The target was an IS110 family transposase from Corynebacterium, possibly a single domain of it: MAYDFVIGMDVGKYFHHACVLDPQGRQVLSKRINQHEGSLRKIFGKFLTSDAEVLVVVDQPNNIGRLTVTVAQAIGADVRYLPGL

The starting binder was an antibody Fv with these heavy and light variable domains: VH: EVQLVESGGGVVQPGRSLRLSCAASGFTFSKYAMHWVRQAPGKGLEWVAVIRKNGIRKYYADSVKGRFTISRDNSKSTLYLQMNNLRAEDTAVYYCARNLPGRPRRGRSARDGLDYWGQGTLVTVSS VL: QSVLTQPPSVSAAPGQKVTISCSGSSSNFANYIVSWYQQLPGTAPKLLIYDNNKRPSGIPDRFSGSKSGTSATLGITGLQTGDEADYYCGTYDYEELAYVFGGGTKLTVL

This is the structural model for those sequences.
């Protein structure tokens, strides 16, 4: 499946690093995000449109990554686990 | 030149089915999400459904869920709307519309908007 | 389901300015991208503004868009009789996975 944006999440206990890539692999955003539902919804929402196919890739989907996965799924993004992200 | 031409509208009785088509030309159809939008006589615009580029992700207005199915054939550059169990409140002009691609050239936040519309096809549901 | 509220009508004289508001009911409206559509009598809608404030090619700069907090605004300066139309705001509500239009605003140029 081809994606319009890929959001790589380096998941942490207190904050995350989000890196957003376009289909050509160019970085369109790099930002630190607090471990907070509202902050996650805000950053993902910048790329959620009626057109865009969005993939969120997490380096840890369980435990400290659970909020990130849950939010991404709730707002219609696909989620993948990629160890060593 | 971008063109979208709807067809398949007509007069049908409640409970019956109808299939709409939208023929696309002047652009690479497979690169765009596509919408159906309807407008009842004398009323405003009501979004009906969207289908994304590869046909996998589809979303529907609550008023049509379970009754309408959006689909596309990228090899024929054609969008479809299968309308089952039609009701009087489905009477409207049905437009197909193209989604503006969500990626600006230098990539920041995504873009959105319905940048080209067809002329519409009238569906009348009447006993 | 998100609701986008617009005034039912606005009017102004030729050459004057008008604004049309669009208020979102969702607490996340600040994060949504707003588009504006013009529908001339008897025609299909046309995209007028996208990404809150951007004009497609061919739309004159007397049409402008802005967005803050819970509200978006379409501005039209130098009104012409040919601007009489219905105007709709629209946005994708990613919480409901649905596109939404406002109820529309009829512009009369007196």
């Amino acid at each position: 499946m081809a994606y319009d944006f890929v959001i790589g999440m380096d998941v942490g206990k207190y904050f995350h690093h989000a890196c957003v890539l376009d289909p050509q692999g160019r970085q369109v955003l790099s930002k630190r995000i607090n471990q907070h539902e509202g902050s996650l919804r805000k950053i993902f929402g910048k790329f959620l449109t009626s057109d865009a196919e969005v993939l969120v890739v997490v380096d840890q989907p369980n435990n400290i990554g659970r909020l990130t996965v849950t939010v991404a799924q709730a707002i219609g993004a696909d989620v993948r686990y990629l160890p060593g992200l | 030149e971008v063109q979208l031409v709807e067809s398949g509208g007509g007069v049908v009785q409640p409970g019956r089915s109808l299939r709409l088509s939208c023929a696309a030309s002047g652009f690479t159809f497979s690169k765009y999400a596509m919408h159906w939008v309807r407008q009842a006589p004398g009323k405003g615009l009501e979004w009906v459904a969207v289908i994304r580029k590869n046909g996998i992700r589809k979303y529907y207005a609550d008023s049509v869920k379970g009754r309408f199915t959006i689909s596309r054939d990228n090899s024929k550059s054609t969008l479809y709307l299968q309308m089952n169990n039609l009701r009087a409140e489905d009477t409207a002009v049905y437009y197909c519309a193209r989604n503006l691609p969500g990626r600006p050239r230098r990539g920041r936040s995504a873009r959105d908007g319905l940048d080209y519309w067809g002329q519409g096809t009238l569906v009348t549901v009447s006993s | 389901q998100s609701v986008l509220t617009q005034p039912p009508s606005v009017s102004a004289a030729p050459g004057q300015k008008v604004t049309i508001s669009c208020s979102g009911s969702s607490s996340n409206f600040a994060n949504y991208i707003v588009s504006w559509y013009q529908q001339l009598p008897g025609t299909a809608p046309k995209l007028l503004i996208y990404d809150n404030n951007k004009r497609p090619s061919g739309i004159p700069d007397r049409f402008s868009g802005s967005k803050s907090g819970t509200s978006a605004t379409l501005g039209i300066t130098g009104l012409q009789t040919g601007d009489e139309a219905d105007y709709y705001c629209g946005t994708y509500d990613y919480e409901e996975l649905a596109y939404v239009f406002g109820g529309g605003t009829k512009l009369t140029v007196l």

Residues are numbered sequentially along each chain, without an antibody numbering scheme. None of these binders was made or assayed; all structures and binding effects were predicted.

The site centered on the target loop from L48 to A52, which met the heavy-chain CDRs and light CDR3. On one side lay the target's N-terminus and the acidic D4, E53 and D78, facing basic residues of heavy CDR2. The light chain approached the helical residues R41, K42, G45 and I75. The starting design served as the first lead.

With light Y94→F, predicted affinity for the target held steady. Phenylalanine lay against target G45, L48 and I75 just as tyrosine had, suggesting that the hydroxyl added little at this nonpolar patch. The substitution was not kept.

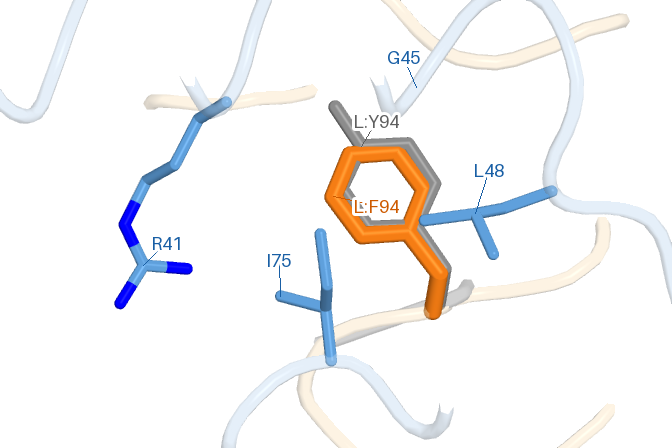
Light Y94→F is shown near target G45, L48 and I75, with the old side chain gray, the new one orange and target residues blue. The close-ups each come from a single predicted structure, whose polar contacts are dashed; the text goes by what most predictions agree on, which may be fewer bonds.

Judged against the current lead, heavy N99→K/D112→S conferred greatly diminished binding in the model. Both original CDR3 residues had hydrogen-bonded to target S50, with N99 also touching D51 and D112 touching T49. The variant could not be placed reliably on the target. A long lysine and a short serine probably could not reproduce this close polar fit, although their effects were not separated.

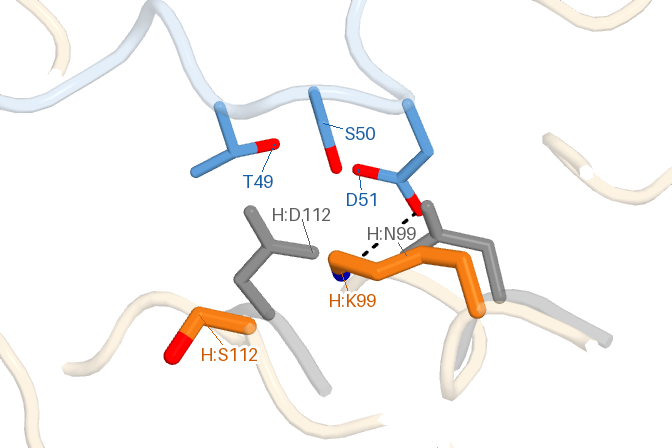
Heavy N99→K/D112→S is shown near target T49, S50 and D51.

The binder was next modified by heavy N54→Y/light N28→K, and its predicted affinity rose. Heavy N54 had only grazed target M1 and E53. The larger tyrosine lay against M1, A2 and E53 and hydrogen-bonded to the A2 backbone. Light position 28 made no lasting contact with either side chain, so the tyrosine was the likelier cause, though it was not tested alone. This variant became the current lead.

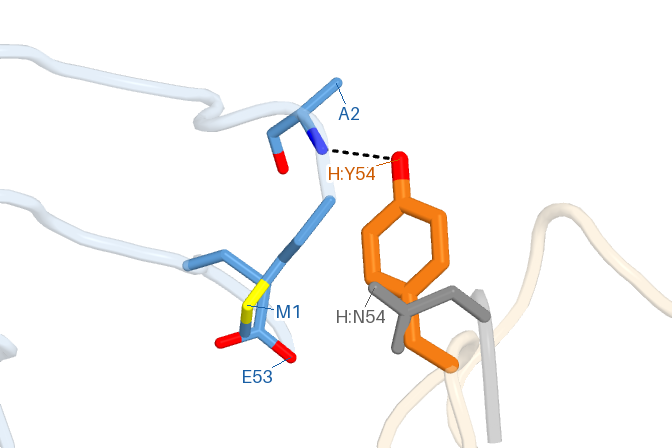
Heavy N54→Y is shown near target M1, A2 and E53.

When heavy R57→M was tried, modelled binding dropped sharply. The arginine had formed a salt bridge with target D78 and hydrogen bonds to the backbone of G76 and A77. Methionine is also long and flexible, but its side chain has no hydrogen-bond donor, and it merely brushed E53 and G76. This part of the target appeared to need a polar partner.

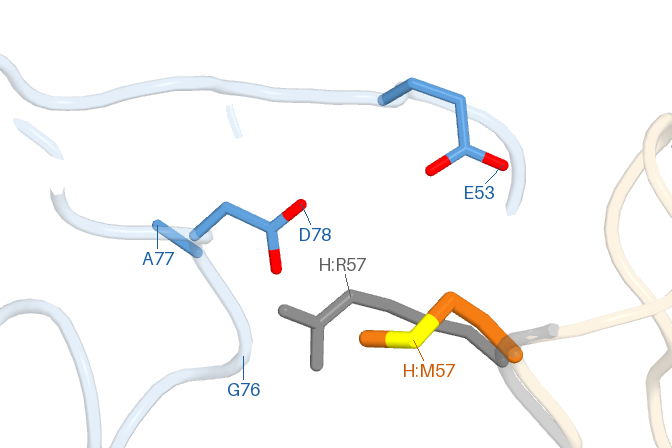
Heavy R57→M is shown near target E53, G76, A77 and D78.

A binder carrying heavy D112→S/light L97→Q was expected to lose much of its affinity. Heavy D112 had bonded to the side chain and backbone of target S50, while light L97 had given target I75 a hydrophobic partner. No dependable complex emerged. Having now appeared in two such variants, D112→S was suspect, but a polar glutamine beside I75 could also have been costly.

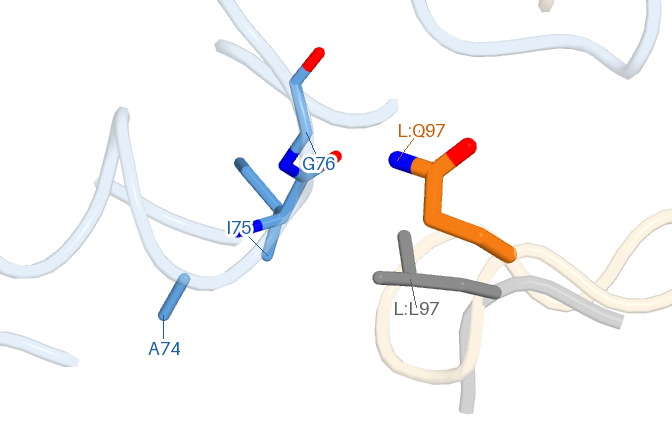
Light L97→Q is shown near target A74, I75 and G76, with the variant superimposed on the earlier design's pose.

Relative to the current lead, heavy Y54→F/light N31→H gave weaker predicted binding. Phenylalanine preserved the packing on target M1, A2 and E53 but lost the hydrogen bond to A2, and heavy R52 lost its salt bridge with E53. The histidine gained contact with target K42. The result suggested a role for the tyrosine hydroxyl, without excluding a penalty from the histidine.

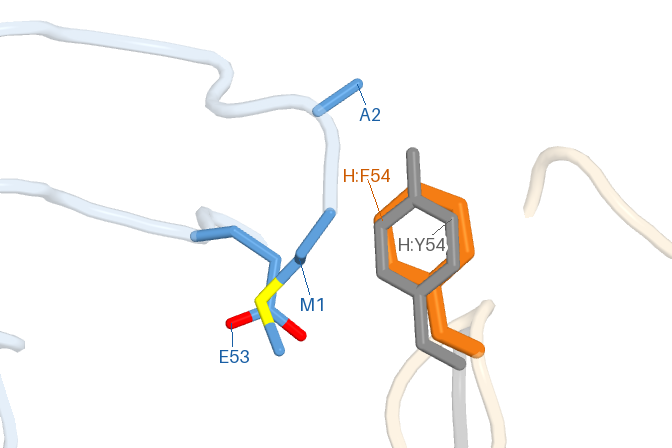
Heavy Y54→F is shown near target M1, A2 and E53.

Heavy A33→G was introduced in CDR1, and computed affinity stayed about the same. Glycine gave up the methyl group's contact with target D51 but kept the main-chain hydrogen bond, which requires no side chain. Heavy G102 lost its bond to D51 while heavy K53 gained one, perhaps in compensation. The lead retained alanine.

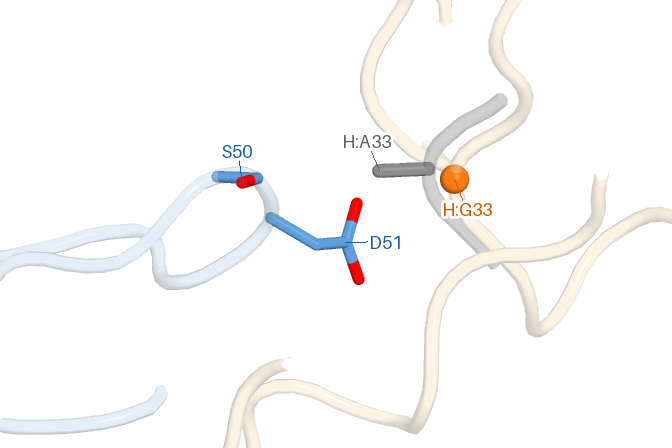
Heavy A33→G is shown near target S50 and D51.

Light E95→N was tried, and binding rose in the model. A salt bridge with target R41 gave way to a neutral hydrogen bond. Light N31 regained contact with target K42, while light Y94 lost its packing on L48 and I75. These changes did not readily explain the gain, although an exposed salt bridge often yields little once the cost of desolvating its charges is paid. The variant became the current lead.

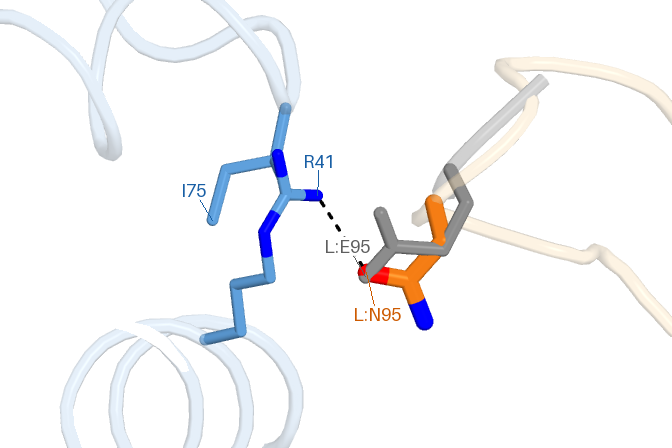
Light E95→N is shown near target R41 and I75.

With heavy Y59→L/light L97→W, affinity was predicted to fall steeply. Heavy position 59 lost only a marginal contact with target G76. The tryptophan reached beyond the leucine's partner, I75, to lie on A74 and G76 and bond to the A74 backbone. However, hydrogen bonds were lost from heavy A33 to target D51, heavy Y54 to target A2 and heavy R57 to target A77. The bulky ring may have displaced the heavy chain, or Y59 may have supported it. In either case, new local contacts did not ensure a better interface.

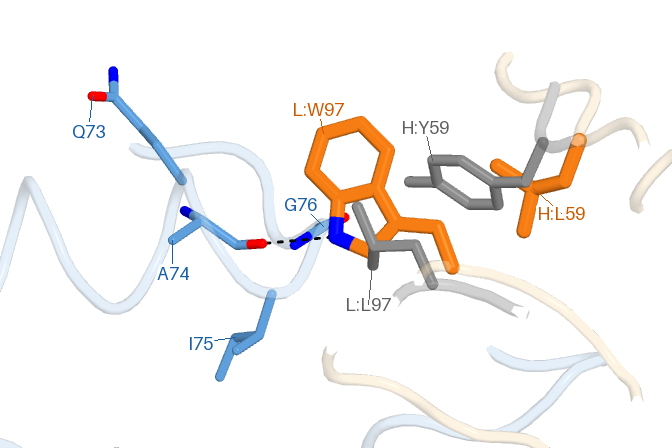
Heavy Y59→L/light L97→W is shown near target Q73, A74, I75 and G76.

Judged against the current lead, heavy R52→K/R111→S conferred improved predicted binding. Lysine retained the arginine's hydrogen bonds to the backbone of target T49 and A52, gave up those to S50 and G76, and lay along S50, D51 and E53. Serine kept the main-chain bond from position 111 to T49, and heavy N99 recovered its bond to S50. Smaller side chains may have let the target loop settle more comfortably, but neither substitution could be credited alone. Both were carried forward in the new lead.

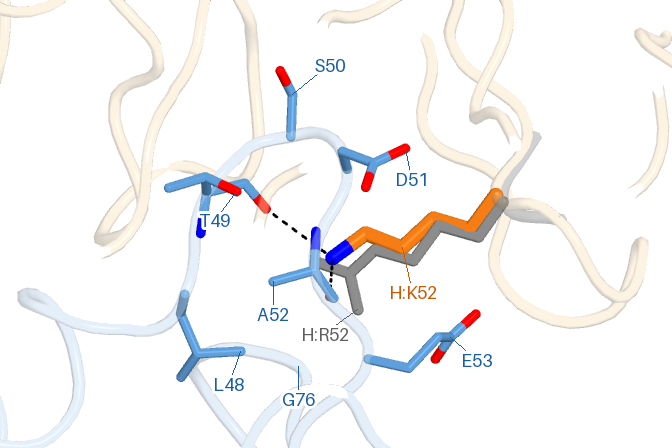
Heavy R52→K is shown near the target segment L48 to E53 and G76.

The binder was then altered by heavy S111→K/light Y94→L, and its modelled affinity fell a long way. Heavy position 111 lost its main-chain bond to target T49. The leucine traded contact with target G45 for L48 and I75, and light Y92 came away from L48. Since arginine had maintained the T49 bond earlier, a long basic side chain at 111 was not a sufficient explanation. Loss of the flat ring at 94 may have contributed.

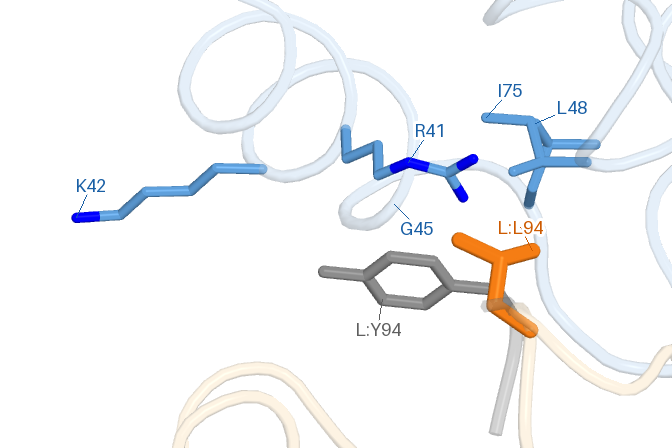
Light Y94→L is shown near target G45, L48 and I75.

When heavy K53→R was tried, predicted binding scarcely moved. Arginine preserved the salt bridges with target D4 and D51, though not the packing on E53. Either positive side chain evidently suited this acidic pair, and lysine was retained.

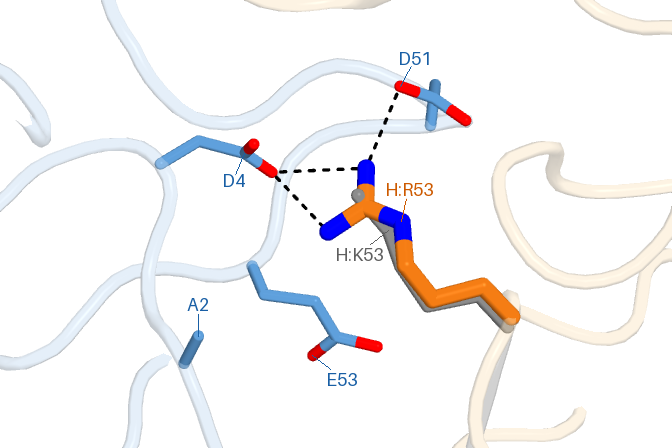
Heavy K53→R is shown near target D4, D51 and E53.

A binder bearing heavy N99→T/light Y92→R was expected to bind far more weakly. Heavy N99 had bonded to target S50, and the ring of light Y92 had covered L48, T49 and S50. The variant had no well-defined binding mode. Threonine is shorter than asparagine and arginine replaces an aromatic face with a charge, so either could have disturbed the hold on the central loop.

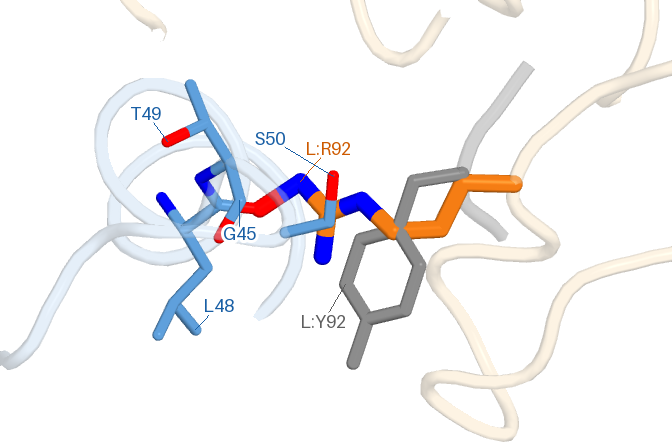
Light Y92→R is shown near target L48, T49 and S50.

Compared with the current lead, heavy Y32→F made no appreciable difference to computed binding. Both rings only skimmed target D51, so the hydroxyl seemed to have little to do at the interface. The substitution was not adopted.

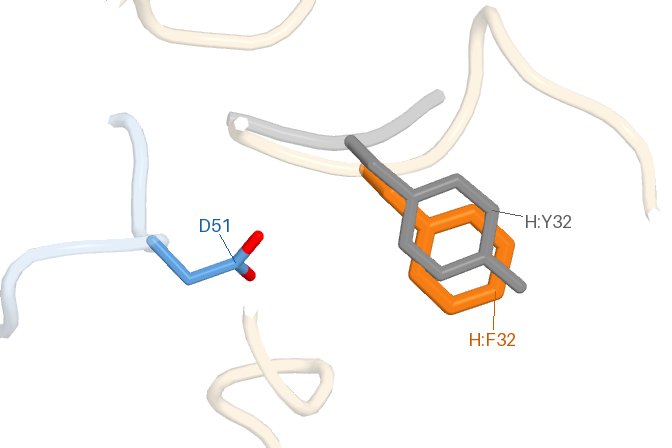
Heavy Y32→F is shown near target D51.

Heavy G102→N/light Y92→E was introduced, and predicted affinity fell greatly. Heavy G102 had made a main-chain hydrogen bond to target D51, and light Y92 had rested on L48 to S50, but the variant's position on the target was uncertain. Glutamate would be a poor partner for a leucine, while asparagine might restrict a backbone that glycine had left flexible.

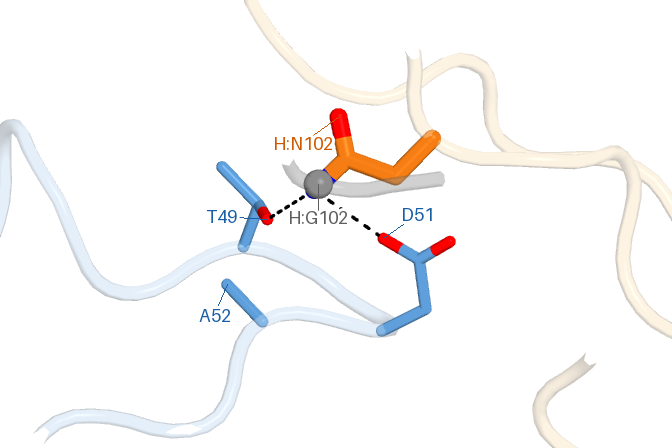
Heavy G102→N is shown near target T49, D51 and A52.

Heavy G102→N/light N31→P was tried, and binding dropped in the model, though less severely. Here the asparagine kept the main-chain bond to target D51 and added hydrogen bonds to T49 and D51. Against this, heavy A33 lost its bond to D51, and proline abandoned the contact with target K42. Either substitution might have caused the decline. Because G102→N could be accommodated in a complex, Y92→E became the likelier source of the preceding variant's larger loss.

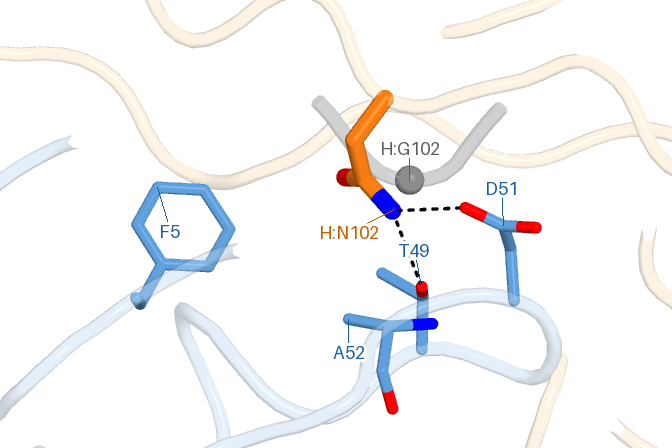
Heavy G102→N is shown near target F5, T49, D51 and A52.

With heavy K31→S/light Y92→Q, affinity was predicted to fall sharply. Heavy K31 had been only at the fringe of target D51, whereas light Y92 had packed along L48 to S50. Again no reliable complex was obtained. Positive, negative and neutral polar replacements of Y92 had all accompanied this result, implicating its ring, although each came with a second substitution.

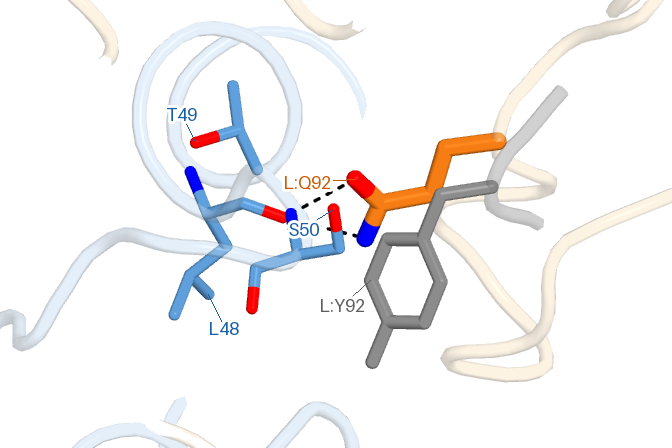
Light Y92→Q is shown near target L48, T49 and S50.

Judged against the current lead, heavy K52→R/R57→H left predicted binding essentially unchanged. The restored R52 bonded to the backbone of target T49, S50 and A52. Histidine lacked the contacts of R57 with target G76 and A77 but replaced its salt bridge with a hydrogen bond to D78. Set beside the methionine result, this suggested that a polar bond to D78 could suffice, unless R52 masked a loss. The lead was unchanged.

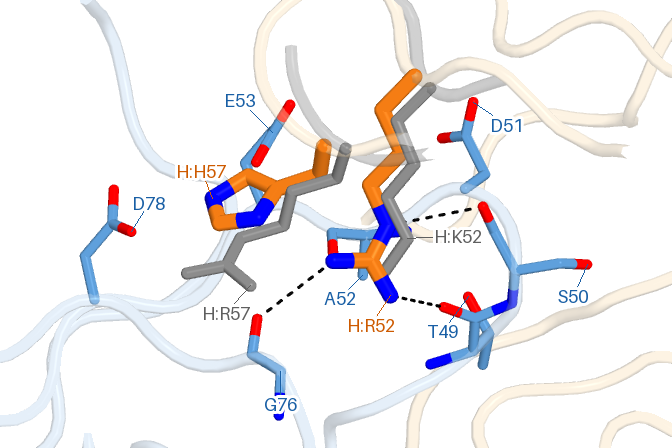
Heavy K52→R/R57→H is shown near target T49 to E53, G76 and D78.

The best design overall combined heavy R52→K/N54→Y/R111→S with light N28→K/E95→N. It had a confidently modelled interface and far better predicted binding than the starting Fv: VH: EVQLVESGGGVVQPGRSLRLSCAASGFTFSKYAMHWVRQAPGKGLEWVAVIKKYGIRKYYADSVKGRFTISRDNSKSTLYLQMNNLRAEDTAVYYCARNLPGRPRRGRSASDGLDYWGQGTLVTVSS VL: QSVLTQPPSVSAAPGQKVTISCSGSSSKFANYIVSWYQQLPGTAPKLLIYDNNKRPSGIPDRFSGSKSGTSATLGITGLQTGDEADYYCGTYDYNELAYVFGGGTKLTVL

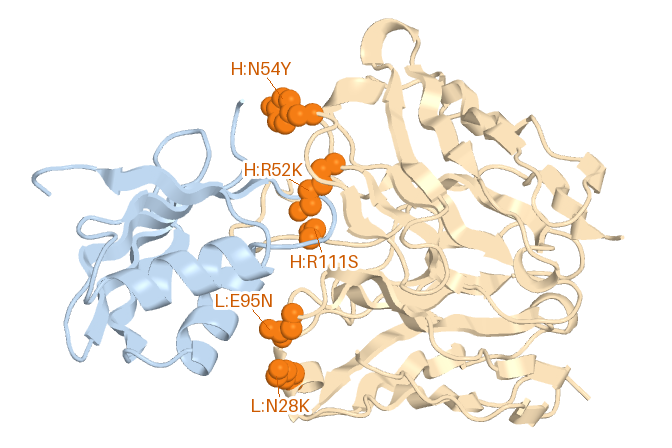
The final complex is shown with the target pale blue, the binder pale orange and the side chains that differ from the start as orange spheres.

For this target, the predictions favored a close, largely polar hold on the L48 to A52 loop. Heavy N99 and D112 supplied short hydrogen-bonding side chains to target S50, heavy K52 bound the loop's backbone, and the main chain of heavy A33, G102 and S111 bound D51 or T49. Light Y92 provided an aromatic face. Around this core, the favored residues were lysine or arginine at heavy 53 for target D4 and D51, tyrosine at heavy 54 for the N-terminus, and a hydrogen-bond donor at heavy 57 for D78. In the light chain they were an aromatic at 94 near target G45, neutral asparagine at 95 for R41, and leucine at 97 for I75.

The clearest substitution to avoid was methionine at heavy 57. Paired substitutions also argued, less directly, against changing heavy N99 or D112, replacing the ring of light Y92 or Y94, or making light 97 bulky or polar. Additional contacts at one position were no guarantee of better predicted binding when bonds elsewhere were lost.